The target is an HTH LytTR-type domain-containing protein from Porphyromonas, possibly a single domain of it.

Target sequence: MVVYKKSCHKEYMIVDFYDQICCLLGDSHRVYIIYNDFTVRSLPLSIEIAQEITRKFYFERINYYTIINTRYFQRVKSCRMLELKNGMKFKVSRRKWHLFKE

The starting design is a 92-residue minibinder: MVYISPERAERFARRGYVRIDPETGDIYLNPERVREAFEEVLETFSGAAQRELRRTFNEVIGELERRRDLRFNPANAHKWFFIFLLLELLEQ

Predicted complex (target, then binder):
């Protein structure tokens, strides 16, 4: 079983609409919020700031343009590939890979 | 199928960030109180981050006010997500 490494922050149960967001994708000055049903919304926000404001929750930045909701994590595969429960797949950066491969 | 947990809604209502209609259960944002809290959140960020966050926050909350869209609903849930992430930073 691959489990992302827990941070030193308290684990909070994110049980409301946060559980319906599977990932945040950065592009230029916008972050795209992807729901588990593939509905897309956006905010005029950089992914760096999105990372900062999601630090208290189960979100984890896994590469330059991707933040995932780790509650949607399903598995990792070879070549640093991560799959979410809705079937989306992302490459995990070398720096972040240790959080998922154990 | 987008919702706010009862525990969060009640906690934020006690803080004044939202109002819960006792008859319908609808949840309304209190933009004046949320703006006050946002200023406290900003104190924890660098100057460049503050400028970006202020621009984004003003755009988000201003649009909700101008369109009279202060009731939580599926179309504005992503804006509430952004606002609530910020407000949760004050809870530590």

The site on the target spans a loop carrying Asp16, Phe17 and Tyr18, a strand running from Arg41 to Pro44, and a helix bearing Ile49 and Ile53, followed by Lys56 and Phe57. The binder meets it mainly with its N-terminal segment and its third and fourth helices. Nothing here is measured: structures and binding effects alike are computed predictions. Each mutant is compared with the parent, the best design up to that point.

Is binding preserved, improved or reduced following R8S/E52N/H78L?

Prediction: Greatly reduced. In the parent, Arg8 forms a salt bridge with target Asp16, Glu52 hydrogen-bonds to target Ser46, and His78 rests against target Arg41 and Leu43. The mutant cannot be placed reliably on the target. Disturbing three separate anchors may be too much, though no one change can be blamed.

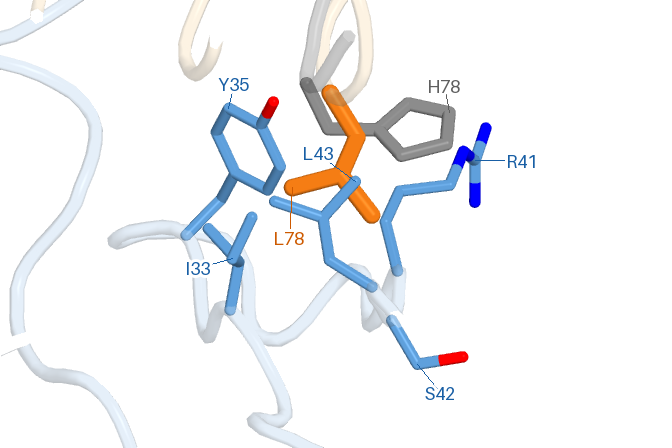
H78L laid onto the parent's pose near target Tyr35, Arg41 and Leu43, with the old side chain gray, the new one orange and target residues blue. The close-ups each come from a single predicted structure, whose polar contacts are dashed; the text goes by what most predictions agree on, which may be fewer bonds.

Does V2L/F45W make the binder bind better?

Prediction: No, binding stays about the same. The pose shifts, and binder residue 2 trades target Phe17 for Gln20 and Tyr35. The larger Trp45 keeps its hold on target Glu52 and Ile53 and adds Ile49, but binder Leu53 loses that same isoleucine. Gains and losses appear to cancel, and the parent stays.

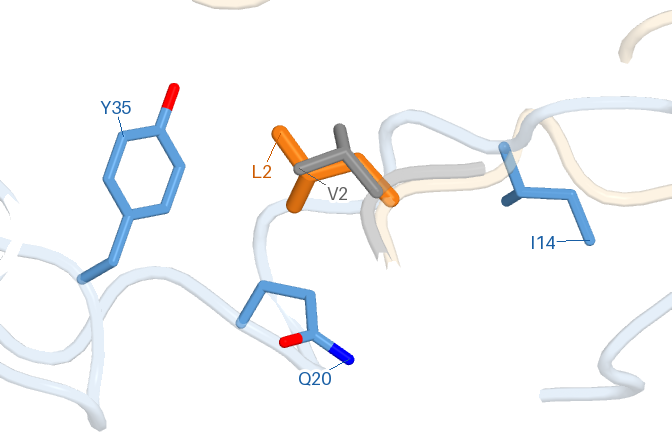
V2L near target Ile14, Gln20 and Tyr35, with the parent laid onto the new pose.

How does L53F/P74L/A75S stack up against the parent?

Prediction: Far behind it. Binder Phe53 reaches target Ile53 as well as Ile49, but the pose moves and binder Phe45 and Leu86 both lose target Ile53. The bulky ring may crowd its neighbors. Binder loop positions 74 and 75 only graze the target before and after.

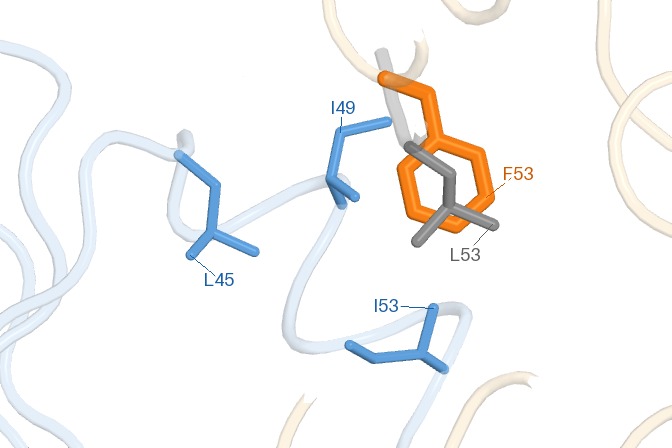
L53F beside target Leu45, Ile49 and Ile53.

Does Y3I/E59D/E88R outperform the parent at binding?

Prediction: No, it underperforms. In a shifted pose, binder residue 3 loses its backbone hydrogen bond with target Phe17, and the shorter Asp59 hardly reaches target Pro44. Binder Arg88 still touches target Phe57 but loses the backbone hydrogen bond to Lys56, a neighbor whose charge it now shares.

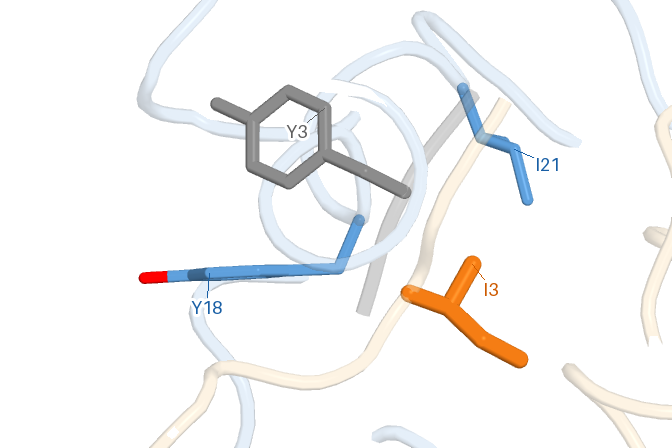
Y3I near target Tyr18 and Ile21, with the parent laid onto the new pose.

If we make F81L/L86W/E88R, what happens to affinity?

Prediction: It falls sharply, and no trustworthy pose emerges. The parent's Phe81 nestles among target Phe17, Tyr18, Ile21, Ile33 and Phe59, a hydrophobic pocket that leucine probably fills less well. Binder Trp86 also adds bulk beside target Ile53, and E88R recurs, so the cause may be shared.

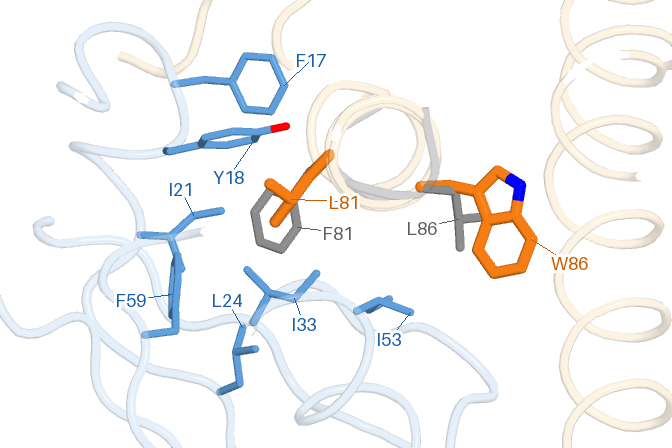
F81L/L86W laid onto the parent's pose among target Phe17, Tyr18, Ile21, Ile33, Ile53 and Phe59.

Is binding preserved, improved or reduced following F45I/L85M?

Prediction: Preserved, and the parent stays. Binder Ile45 keeps target Glu52 but lets go of Ile53. Binder Met85 also leaves target Ile53, while retaining Thr54 and Phe57 and reaching Tyr18 and Phe59. A flexible hydrophobic side chain seems to suit this nonpolar patch.

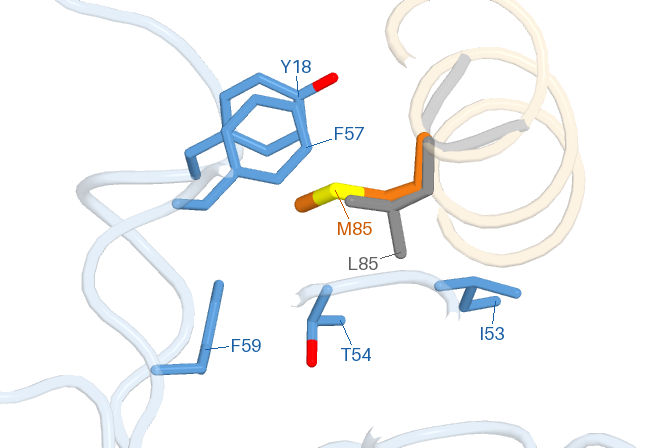
L85M among target Tyr18, Ile53, Thr54, Phe57 and Phe59.

Does Y3I/H78W/Q92Y make the binder bind better?

Prediction: No, it binds much worse. The pose shifts, and the backbone at binder position 3 pairs with target Val15 instead of Phe17. Binder Trp78 keeps target Arg41 and Leu43, but Tyr92 only brushes target Lys56, and binder Phe82 loses target Leu45. Both mutants with Y3I lose the original backbone pairing, suggesting that tyrosine helps set it.

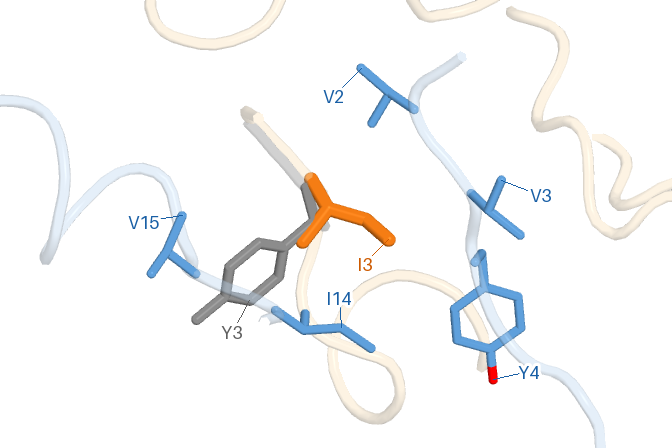
Y3I near target Tyr4, Ile14 and Val15, with the parent laid onto the new pose.

How does F72W/W80M/L86V stack up against the parent?

Prediction: Behind it. Binder Phe72 leans on target Phe17 and Trp80 skims it, whereas neither replacement holds a lasting contact. Binder Val86 still meets target Ile53. As the pose shifts, the binder's N-terminus loses contacts with target Asp16, Phe17 and Gln20, which may contribute.

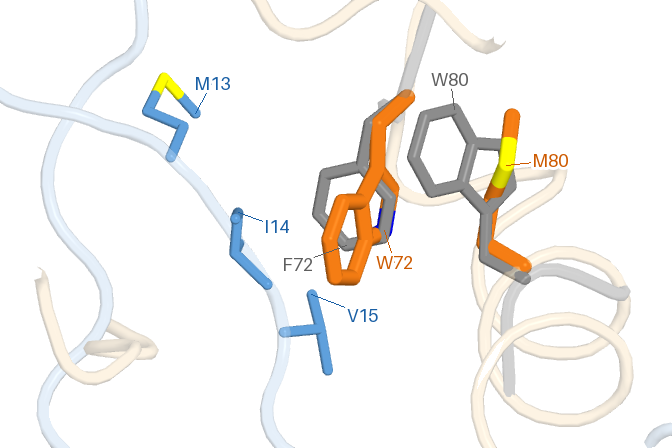
F72W/W80M near target Met13, Ile14 and Val15, with the parent laid onto the new pose.

Does I4Y/H78S outperform the parent at binding?

Prediction: No, it underperforms. In a shifted pose, binder residue 4 swaps its packing against target Phe17 for a backbone hydrogen bond with Val15. The small Ser78 keeps target Arg41 but loses Leu43, plausibly leaving that hydrophobic side chain less covered.

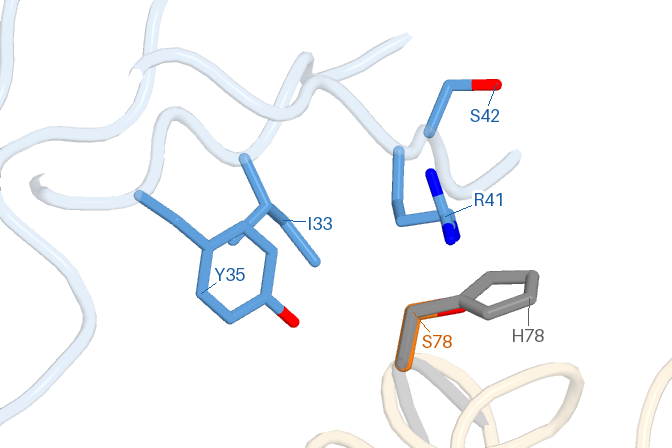
H78S near target Ile33, Tyr35, Arg41 and Ser42, with the parent laid onto the new pose.

If we make S5R/E52N/T56Y, what happens to affinity?

Prediction: It drops steeply. Binder Arg5 gains salt bridges with target Asp16 and Asp19, but sits near the like-charged target Arg71 in an altered pose. Binder Asn52 loses the hydrogen bonds to target Ser46. Binder Tyr56 adds target Leu43 but gives up threonine's hydrogen bond to the Pro44 backbone. The new charge pairs apparently cannot compensate.

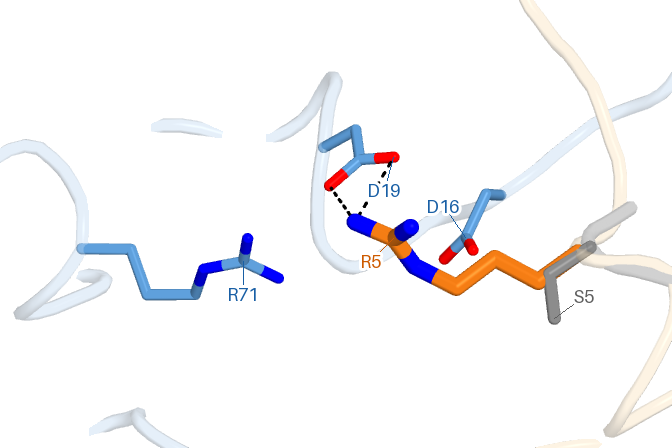
S5R near target Asp16, Asp19 and Arg71, with the parent laid onto the new pose.

Is binding preserved, improved or reduced following E52H/L53T/L86I?

Prediction: Reduced. Binder His52 keeps the hydrogen bond to target Ser46's backbone but not the one to its side chain, and leaves Ile49. The smaller, more polar Thr53 scarcely reaches that isoleucine either, which probably leaves it underpacked. Binder Ile86 retains target Ile53.

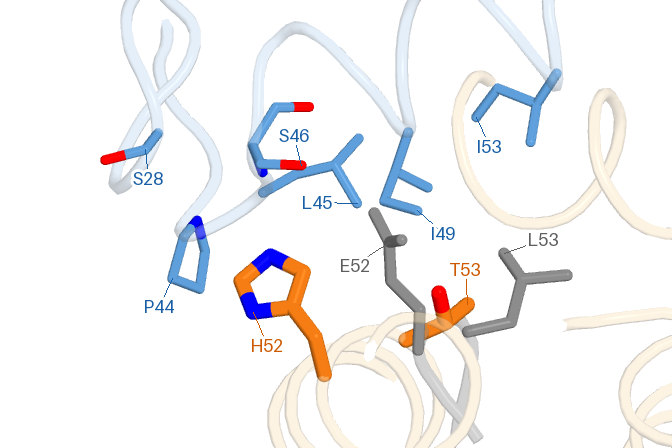
E52H/L53T beside target Leu45, Ser46, Ile49 and Ile53.

Does R8Y/E52D/F84Y make the binder bind better?

Prediction: No, it binds worse. Binder Tyr8 cannot replace the salt bridge to target Asp16. Binder Asp52 keeps glutamate's charge yet loses target Ser46, suggesting that reach matters there. Binder Tyr84 lies against target Phe17 as phenylalanine does.

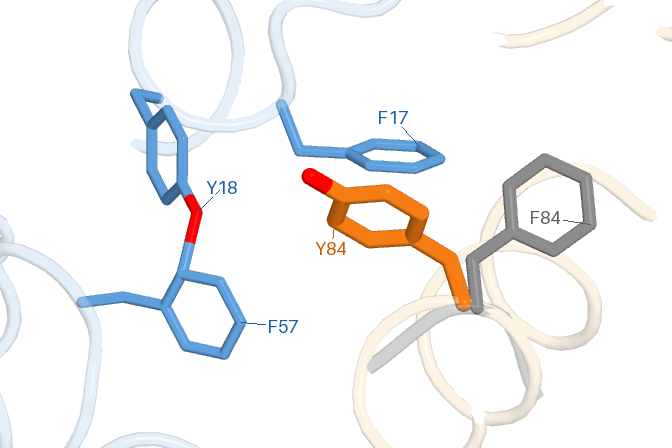
F84Y near target Phe17, Tyr18 and Phe57, with the parent laid onto the new pose.

How does A75S/W80F stack up against the parent?

Prediction: Ahead of it, and this mutant becomes the parent. Binder Ser75 grazes target Arg41 just as alanine does, and Phe80 loses tryptophan's faint contact with target Phe17. Elsewhere, backbone hydrogen bonds appear from binder Tyr3 to target Gln20 and from binder His78 to target Tyr35, while some packing is lost. The benefit may be indirect, and since A75S also appears in a much poorer mutant, neither change can claim it.

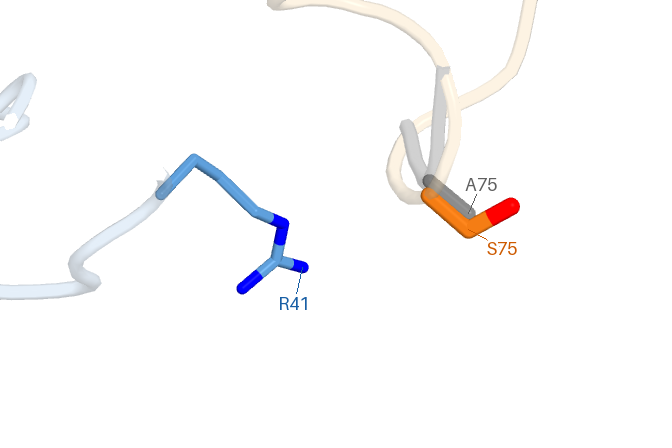
A75S beside target Arg41.

Does L85E/L86E outperform the new parent at binding?

Prediction: No, it underperforms badly. The parent's Leu85 sits among target Phe17, Ile53, Thr54 and Phe57, while Glu85, in a shifted pose, touches only Tyr18 and Phe57. Binder Glu86 trades a light touch on target Ile53 for a salt bridge with Lys56. That probably cannot repay the cost of putting charges against a hydrophobic surface.

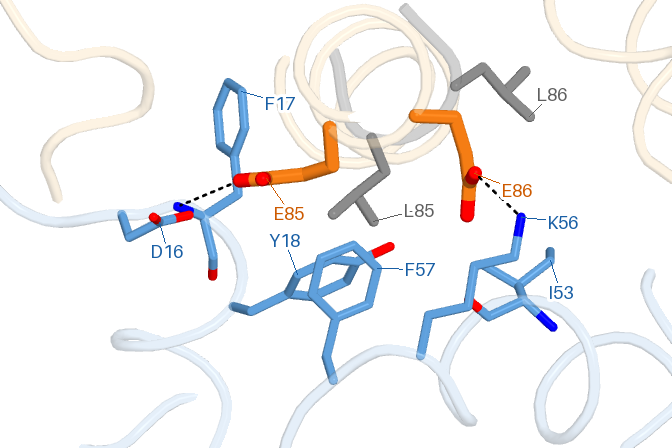
L85E/L86E near target Phe17, Tyr18, Ile53, Lys56 and Phe57, with the parent laid onto the new pose.

If we make F45L/L89D, what happens to affinity?

Prediction: It falls a long way. Binder residue 45 loses its contact with target Glu52. Binder residue 89, formerly just brushing target Arg55, forms a salt bridge with Lys56, but binder Phe81 loses target Ile21 and Phe84 loses target Phe17. The aspartate may unsettle the fourth helix's packing.

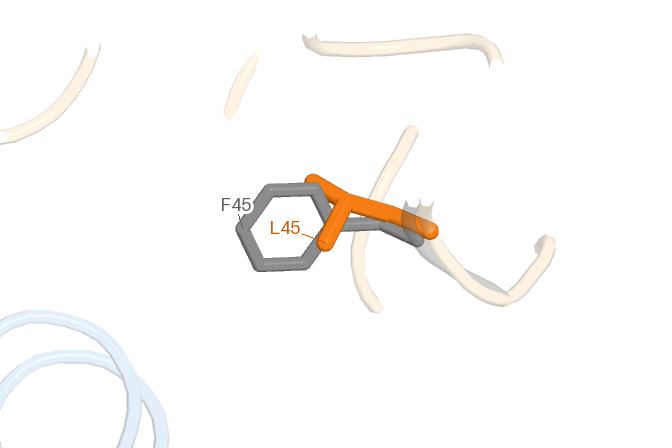
F45L with the parent laid onto the new pose and no target residue close enough to draw.

Is binding preserved, improved or reduced following F84L/L85E/E91S?

Prediction: Greatly reduced. The pose shifts, binder Leu84 loses target Phe17, and Ser91 gives up a slight contact with target Lys56. Binder Glu85 pairs with that lysine but again abandons target Phe17, Ile53 and Thr54, reinforcing the inference that position 85 should be hydrophobic.

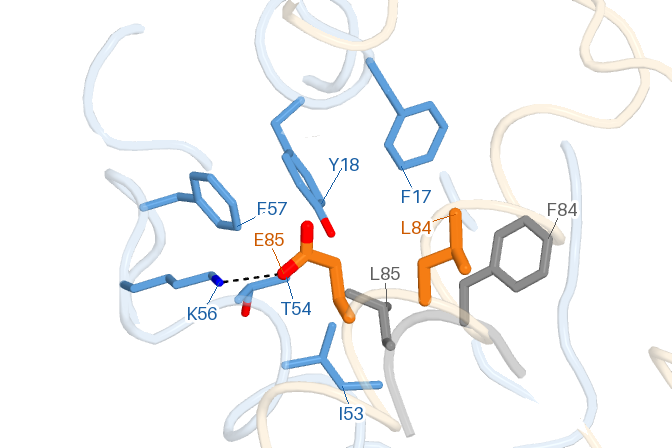
L85E/F84L near target Phe17, Tyr18, Ile53, Lys56 and Phe57.

Does M1Q/E43P/L70Y make the binder bind better?

Prediction: Yes, binding goes up, and these changes are kept. Binder Gln1 makes a backbone hydrogen bond to target Gln20, which the parent's methionine only grazes, while Tyr3 loses its own. Binder Phe81 regains target Phe59. Binder positions 43 and 70 have no persistent target contact before or after, so the contacts do not clearly explain the gain.

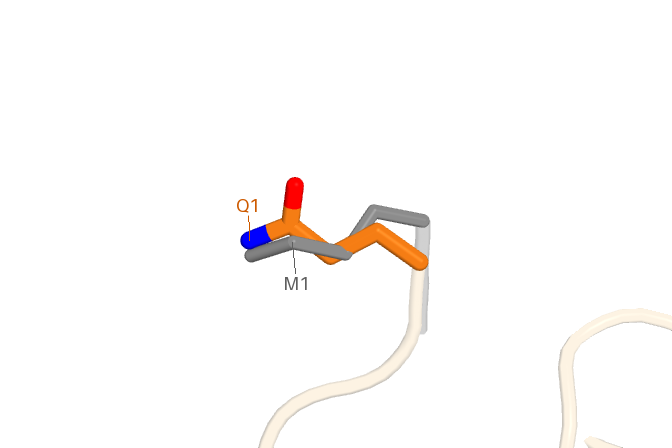
M1Q, with no target residue close enough to draw.

This last mutant is the best overall, carrying M1Q/E43P/L70Y/A75S/W80F. It has a confidently modelled interface and is predicted to bind far better than the starting design.

Final sequence: QVYISPERAERFARRGYVRIDPETGDIYLNPERVREAFEEVLPTFSGAAQRELRRTFNEVIGELERRRDYRFNPSNAHKFFFIFLLLELLEQ

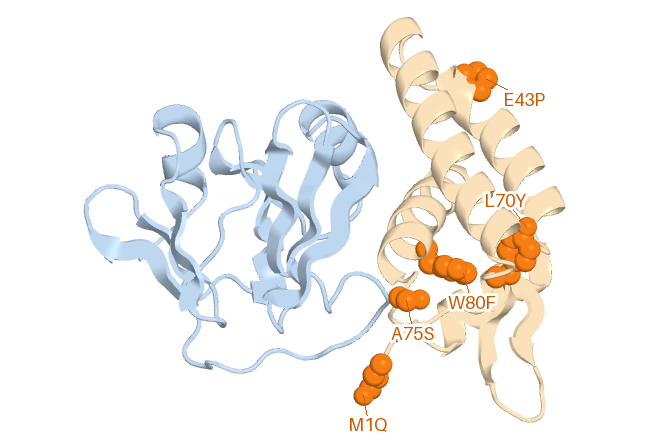
The final complex, with the target pale blue, the binder pale orange and side chains that differ from the start as orange spheres.

Because every mutant combines changes, lessons about single positions remain inferences. The predictions favor a hydrophobic fourth helix: aromatic Phe81 in the pocket around target Phe17, Tyr18, Ile21 and Phe59, Phe82 over target Leu43, Leu45 and Ile53, an aromatic residue 84 against target Phe17, and leucine or methionine at 85 beside target Phe57. Binder Leu53 suits target Ile49, while position 45 can accept tryptophan or isoleucine as well as phenylalanine.

Around that core, the predictions favor keeping binder Tyr3 paired with target Phe17's backbone, Arg8 with target Asp16, Glu52 with target Ser46, Thr56 with target Pro44's backbone, His78 against target Arg41 and Leu43, and Glu88 beside target Lys56. They disfavor acidic residues at binder positions 85, 86 and 89, even when these form a salt bridge. Both predicted gains come from changes at the edge of the interface or away from it, with the central side chains left intact.